The target is an RNA polymerase sigma factor from Eubacteriales, or possibly one domain of it; sigma factors direct the polymerase to promoters. The site is a mostly helical surface with exposed aromatic and aliphatic side chains and charged residues around them.

Target sequence: MSEEIENITYFSKTDLLHEIILDEEKNALWNALRKLSDKKREVILLQYFAGFDQRKIAAVLQITPENVRILSYRAKKELKKLLGGERKL

Starting nanobody: EVQLVESGGGLVQPGGSLRLSCAASDYLSRFAIIGWYRQAPGKGREFVAAILNSGLPVYADSVKGRFTISRDNSKNTVYLQMNSLRAEDTAVYYCAAVRRTDIPRRYWGQGTQVTVSS

This is the structural model for those sequences.
């Protein structure tokens, strides 16, 4: 479970309370995904779920393709760092 | 466990319309993204349309302007309004979703057949 298009943190605290049990591994991945900014999460979801390229993502999000490239790079780097630390258990 | 149940498929003439429904077994607010894929005979599964948790709709270029995705949170249901249907739209349509707590797991419905034929 390494590079993962993830649940974007539109998690309210109510949603967390409705989850009866989150196992330890999902908690670590979940916490990493929640630390991304909204835009970084949206970029990752559009890449993963929709298969959009950077120009299409830029048009949909109304930002520049350069911004999409930077957000994608930063999001993947942050996810690698957070998930790499969690692998140590 | 999440269940997604599609309905509304059928046979329609070119230029016609259909409305697909995807009923979810959980609140829509718990999905990071939910939407539709399709698979034509002998081809891979391709993205059609989705709604992000924020409510932002997104479309594949091939359906933009003809298809409209929407949701009704009170019914836990996502809709795909398909207008100006073409033979190329013939496929099995699948509802798919990513639940915020189960990333990276993608949940799939059983599929509903859409056939556009004269």
């Amino acid at each position: 479970m390494s590079e993962e298009i993830e649940n974007i943190t539109y998690f309210s605290k109510t949603d967390l309370l409705h989850e009866i049990i989150l196992d330890e591994e999902k908690n670590a991945l979940w916490n990493a995904l929640r630390k991304l900014s909204d835009k970084k999460r949206e970029v990752i979801l559009l890449q993963y779920f929709a298969g959009f390229d950077q120009r299409k993502i830029a048009a949909v999000l109304q930002i520049t393709p350069e911004n999409v490239r930077i957000l994608s790079y930063r999001a993947k780097k942050e996810l690698k760092k957070l998930l790499g630390g969690e692998r140590k258990l | 466990e999440v269940q997604l149940v599609e309905s509304g498929g059928g046979l329609v003439q070119p230029g016609g319309s259909l409305r697909l429904s995807c009923a979810a077994s959980d609140y829509l607010s718990r999905f990071a993204i939910i939407g539709w894929y399709r698979q034509a005979p002998g081809k891979g599964r391709e993205f059609v349309a989705a709604i992000l948790n924020s409510g932002l709709p997104v479309y594949a270029d091939s359906v933009k302007g003809r298809f409209t995705i929407s949701r009704d949170n009170s019914k836990n249901t996502v809709y795909l309004q398909m207008n100006s249907l073409r033979a190329e739209d013939t496929a099995v349509y699948y509802c798919a979703a990513v639940r915020r707590t189960d990333i990276p797991r993608r949940y799939w419905g059983q599929g509903t057949q859409v056939t556009v034929s004269s």

Both chains are numbered sequentially, without an antibody numbering scheme. All structures and effects on binding here are computed, reflecting how a structure predictor judges the interface, and none is measured.

At the start, the binder's I33, Y37, F47, A50, V98 and R106 surround target F49. Its CDR2 lies along target E42, L45, L46, F52 and V60, its D61 forms a salt bridge with target K56, and CDR3 reaches target W30 and L33. Every change below is in the binder.

The first mutant combines G35D and L52I and is predicted to be severely damaging. Binder G35 only grazed target F49, while binder L52 lay against target E42 and L45. The mutant cannot be placed reliably, so there are no new contacts to read. A carboxylate beside a phenyl ring is a plausible culprit, but the branching of isoleucine could also matter.

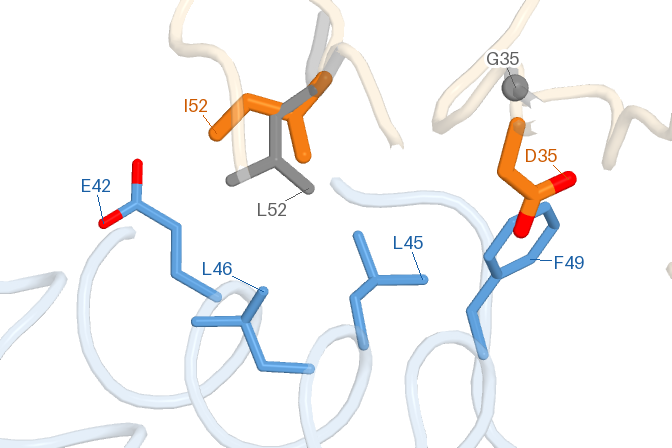
G35D and L52I laid onto the earlier pose near target E42, L45, L46 and F49, with old side chains gray, new ones orange and target residues blue. Only one of the repeated predictions is pictured each time, with dashes for its possible hydrogen bonds; the description keeps to bonds found in a majority of the models.

N53S, in CDR2, is predicted to be tolerated. The binder settles differently, but neither asparagine nor serine makes a lasting contact with the target. The starting design remains the current lead.

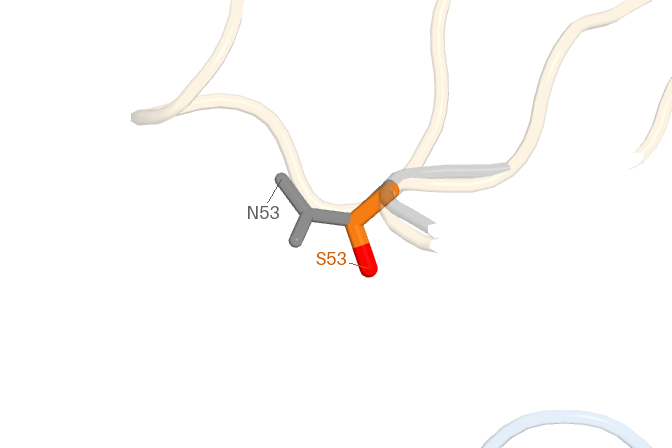
N53S, with the old binder laid onto the new pose and no target residue near enough to draw.

With R106Q in CDR3, computed binding is about the same. Glutamine keeps arginine's contact with target F49, and in an altered pose its backbone hydrogen bonds to that of target T9, while binder V98 and P104 reach target F11. These additions bring no net gain, and the change is not kept.

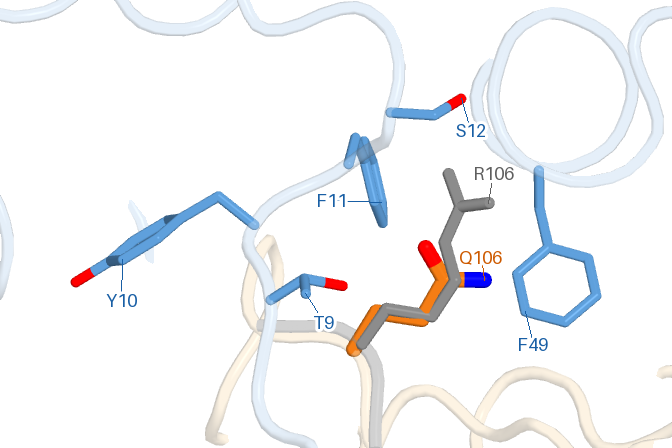
R106Q, with the old binder laid onto the new pose, near target T9, F11 and F49.

A32P, in CDR1, also leaves computed binding essentially level. Alanine brushed target L45, and proline, with the binder repositioned, brushes both L45 and W30. Such glancing contacts probably count for little, and alanine stays.

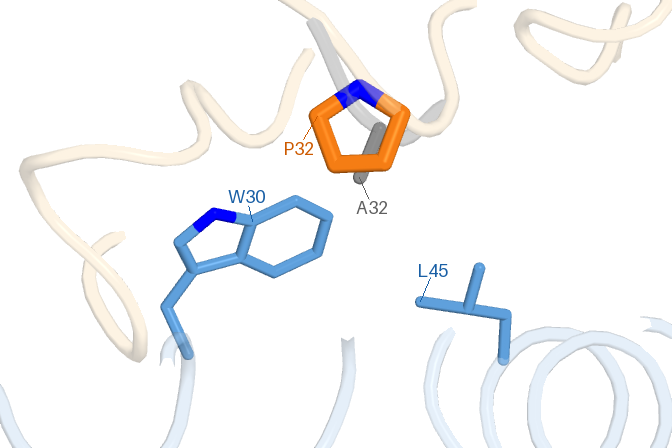
A32P near target W30 and L45, with the old binder laid onto the new pose.

Y59Q with R100L is predicted to be advantageous. Binder position 59 hydrogen bonds to target K56 through its backbone, so glutamine preserves the link. R100 rested on target W30, whereas leucine only skims target R41; the binder moves, and its A96 gains contact with target F49. Removing a positive charge near target R41 may help, though the changes cannot be separated. This becomes the current lead.

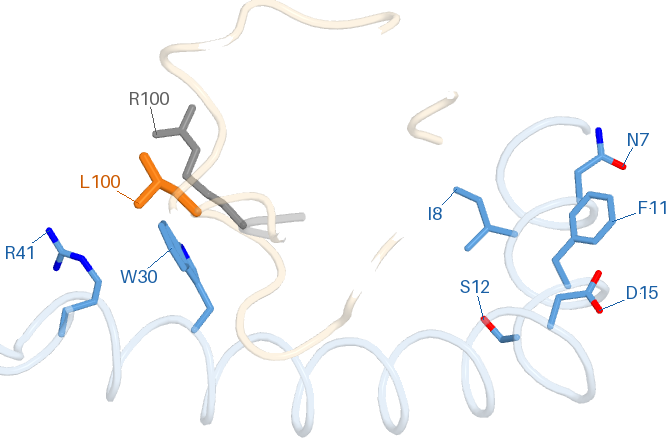
R100L, with target residues including F11, W30 and R41.

Adding Q59S and R106L sends computed binding up. Serine retains the backbone bond to target K56, and as the pose adjusts, binder residue 106 trades target F49 for W30. Leucine suits an indole face, and the neutral R106Q result suggests that shedding the charge is not enough, but serine may contribute too. Both changes are carried forward.

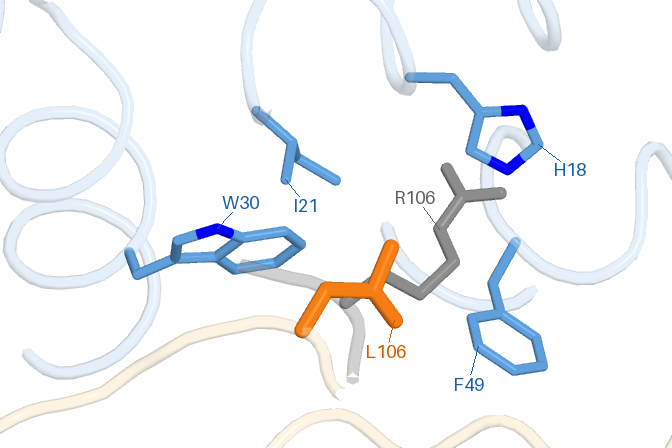
R106L near target H18, I21, W30 and F49, with the old binder laid onto the new pose.

For A50K with L106I, computed binding goes down sharply. In the current lead, binder A50 sits at the edge of target F49 and binder L106 lies on target W30; the mutant yields no trustworthy complex. A long, charged lysine probably fits poorly in this nonpolar patch, although isoleucine is not cleared of blame.

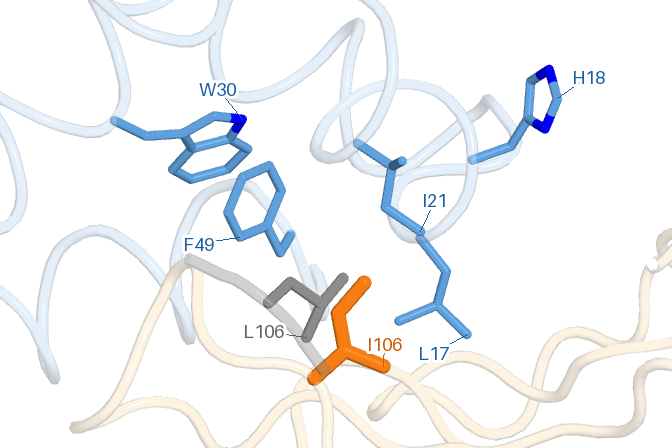
L106I, with target L17, H18, I21, W30 and F49.

L56Y with S59F is predicted to be damaging. Tyrosine still meets target V60, as leucine did, but phenylalanine loses the backbone bond to target K56 and only grazes target F52. That lost bond is the visible cost. Bulk at binder position 59 is an unlikely explanation on its own, since the original tyrosine kept the bond.

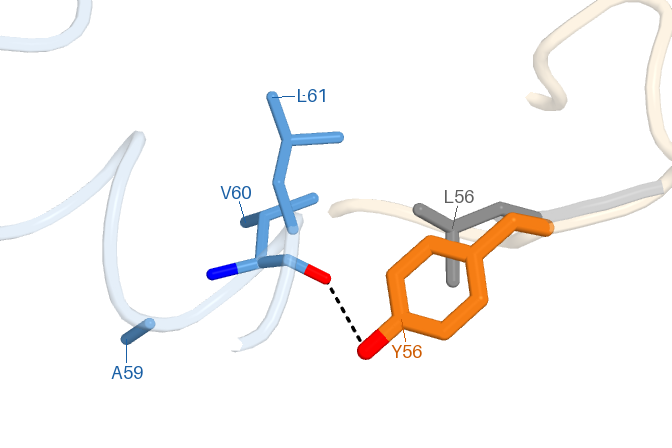
L56Y beside target A59, V60 and L61.

The pair I33Y and V58W drives computed binding far down. Binder I33 fitted against target L45 and F49, and binder V58 against target L46, F52 and V60. No dependable pose emerges with the two aromatics, which suggests that at least one of these positions lacks room for a ring.

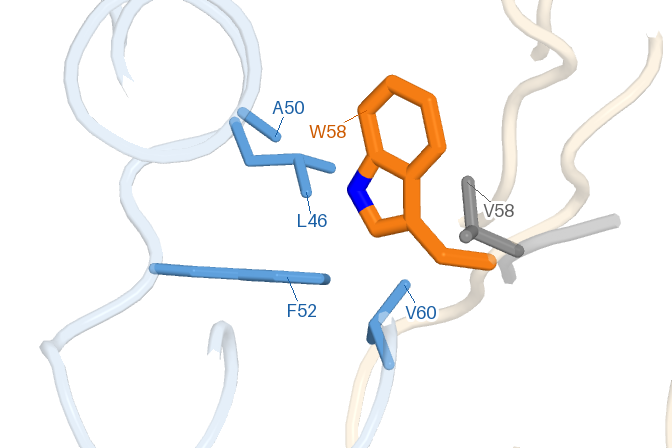
V58W among target L46, A50, F52 and V60.

R105G, on its own, is predicted to be advantageous. Arginine and glycine both make only marginal contact with target W30, so the interest lies in the neighbours: binder L100 now lies against target W30 and L33, while binder P104 leaves target N31. Glycine may let CDR3 bend so that the leucine seats properly, and losing a charge near this basic part of the target may also help. The mutant is now the current lead.

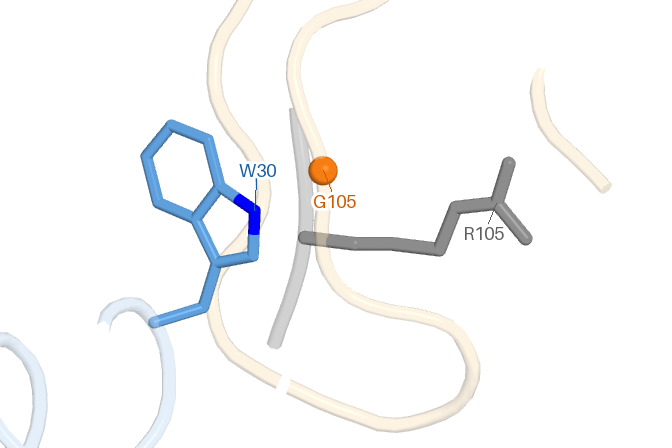
R105G and target W30.

A50Y with L106F lowers computed binding. Where alanine hardly reached target F49, tyrosine contacts target L46, F49 and A50 and hydrogen bonds to the backbone of L45 and L46. Phenylalanine adds target I8 and L17 to leucine's W30 and F49. But the binder is displaced: its Y37 and F47 come off target F49, and its L52 off target L46. The new contacts apparently fail to repay those they disrupt.

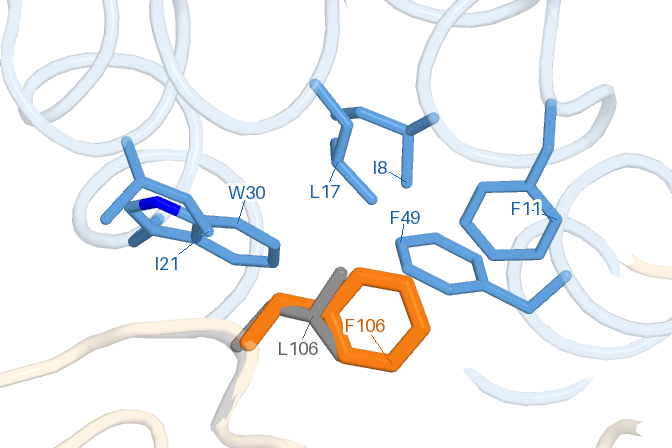
L106F near target I8, L17, W30 and F49, with the old binder laid onto the new pose.

L52Y with S59L is predicted to be strongly damaging. Tyrosine keeps leucine's contacts with target E42 and L46 and adds a hydrogen bond to the E42 backbone, but binder L59 no longer holds target K56. In the rearranged complex, binder F47 loses target F49 and binder L56 loses target V60. Either change could be loosening this side of the interface.

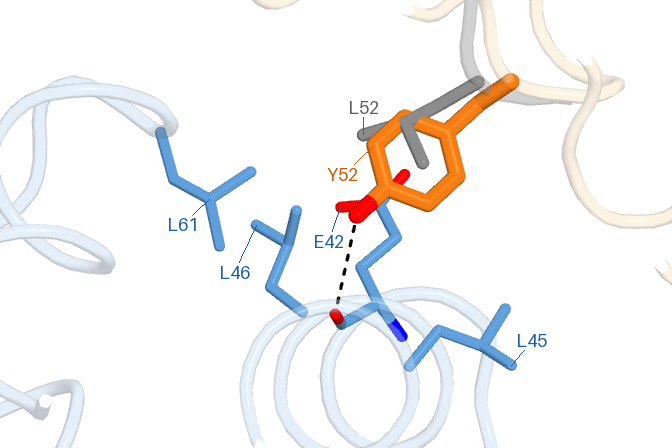
L52Y with target E42, L45, L46 and L61.

S54K with S59H is predicted to be tolerated. Binder residue 54 exchanges a hydrogen bond to target E42 for a salt bridge with target D38, and histidine maintains the backbone bond to target K56. It looks like an even trade of polar contacts, and the current lead keeps both serines.

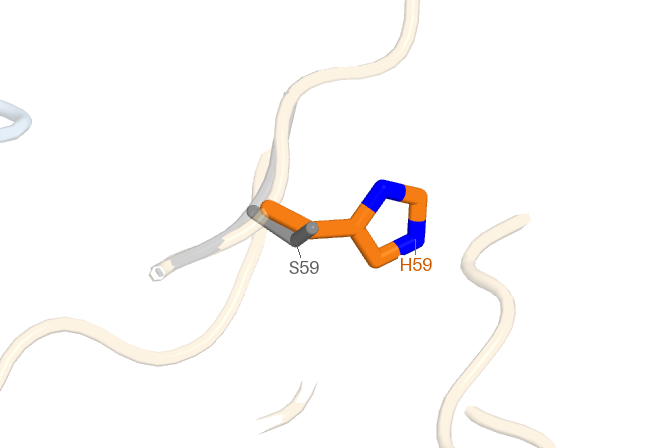
S59H, with the old binder laid onto the new pose and no target residue within drawing range.

Computed binding goes down steeply with L52R and V58I. Isoleucine meets the same target residues as valine: L46, F52 and V60. Arginine forms a salt bridge with target E42 but gives up leucine's nonpolar contact with target L46. The binder also moves, separating its I33, L56 and L100 from target L45, V60 and L33, respectively. Arginine is the likelier cause, though it is not tested alone.

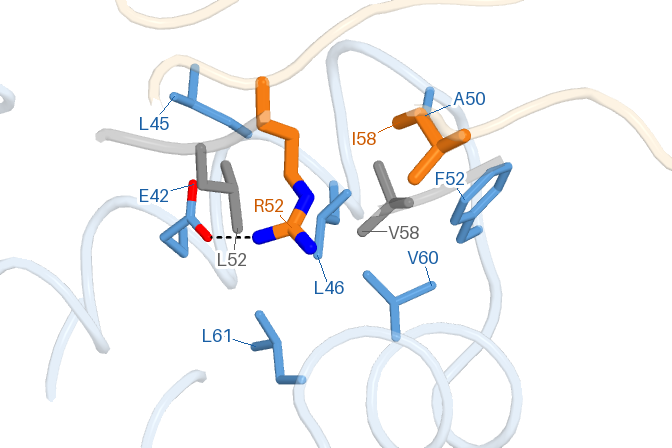
L52R and V58I, with target residues including E42, L46, F52 and V60.

L100K with L106F is predicted to be damaging. Phenylalanine retains leucine's contacts with target W30 and F49. Binder L100, however, lay against target W30, L33 and R34, with a backbone hydrogen bond to R34, and lysine loses all this and ends up near the like charge of target R41. Repulsion would fit the earlier gain when R100 was replaced, although F106 has now appeared in two weaker mutants and may share the cost.

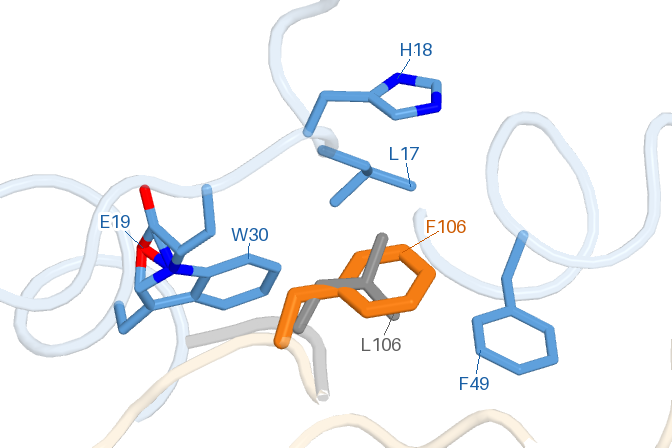
L106F near target L17, H18, W30 and F49, with the old binder laid onto the new pose.

With P104M, computed binding goes down. Proline touched target W30; methionine extends across W30, L33 and R34, and binder L106 picks up target E24. Meanwhile binder L100 loses target W30 and L33 and its backbone bond to R34. Methionine seems to compete for the leucine's place, and the loop may also miss proline's rigidity.

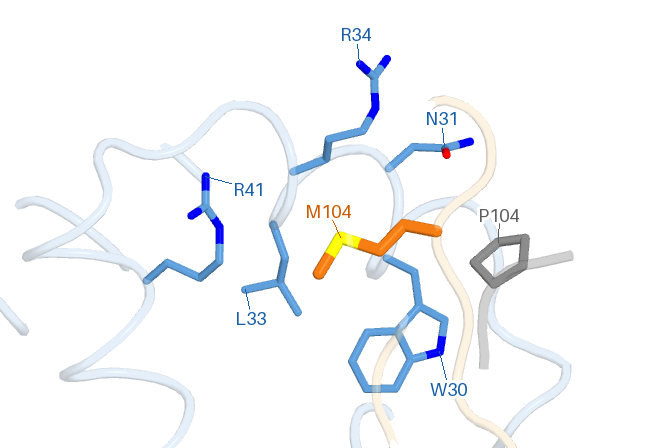
P104M with target W30, N31, L33, R34 and R41.

The best design overall is the one reached with R105G. It differs from the start by Y59S, R100L, R105G and R106L, and its predicted binding is far better, with a confidently modelled interface.

Final nanobody: EVQLVESGGGLVQPGGSLRLSCAASDYLSRFAIIGWYRQAPGKGREFVAAILNSGLPVSADSVKGRFTISRDNSKNTVYLQMNSLRAEDTAVYYCAAVRLTDIPGLYWGQGTQVTVSS

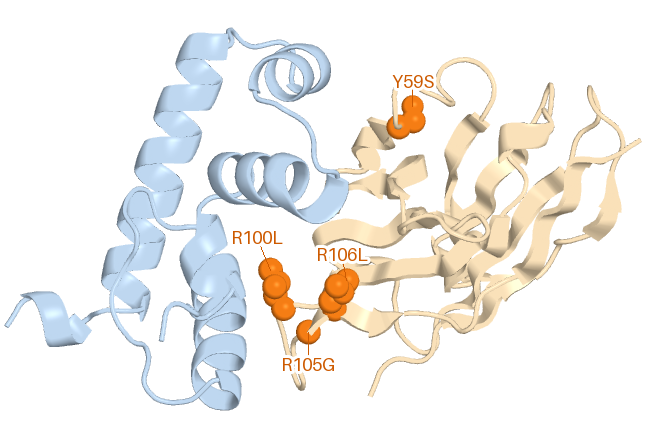
The whole final complex, with the target pale blue, the binder pale orange and side chains that differ from the start as orange spheres.

The predictions favor a binder that encloses target F49 with aromatic Y37 and F47 and aliphatic I33, A96 and V98, with Y37 also hydrogen bonding to the F49 backbone. At target W30 they favor a nonpolar CDR3: L100 reaching on to target L33 and R34, P104 beside it, glycine at 105, and L106 spanning target W30 and F49. In CDR2, they favor modest aliphatic side chains, L52, L56 and V58, over target L46, F52 and V60. Polar contacts belong at the rim, where binder S54 meets target E42, and binder D61 and the backbone of residue 59 hold target K56. That backbone bond survives with tyrosine, glutamine, serine or histidine, but is lost in the mutants carrying phenylalanine or leucine there.

The things to avoid, mostly inferred from paired changes, are charge or extra bulk at binder positions 35, 50 and 52, large rings at 33 and 58, a positive residue at 100 near target R41, and a long side chain at 104. A new hydrogen bond or salt bridge is not predicted to pay if it comes at the expense of the existing nonpolar fit.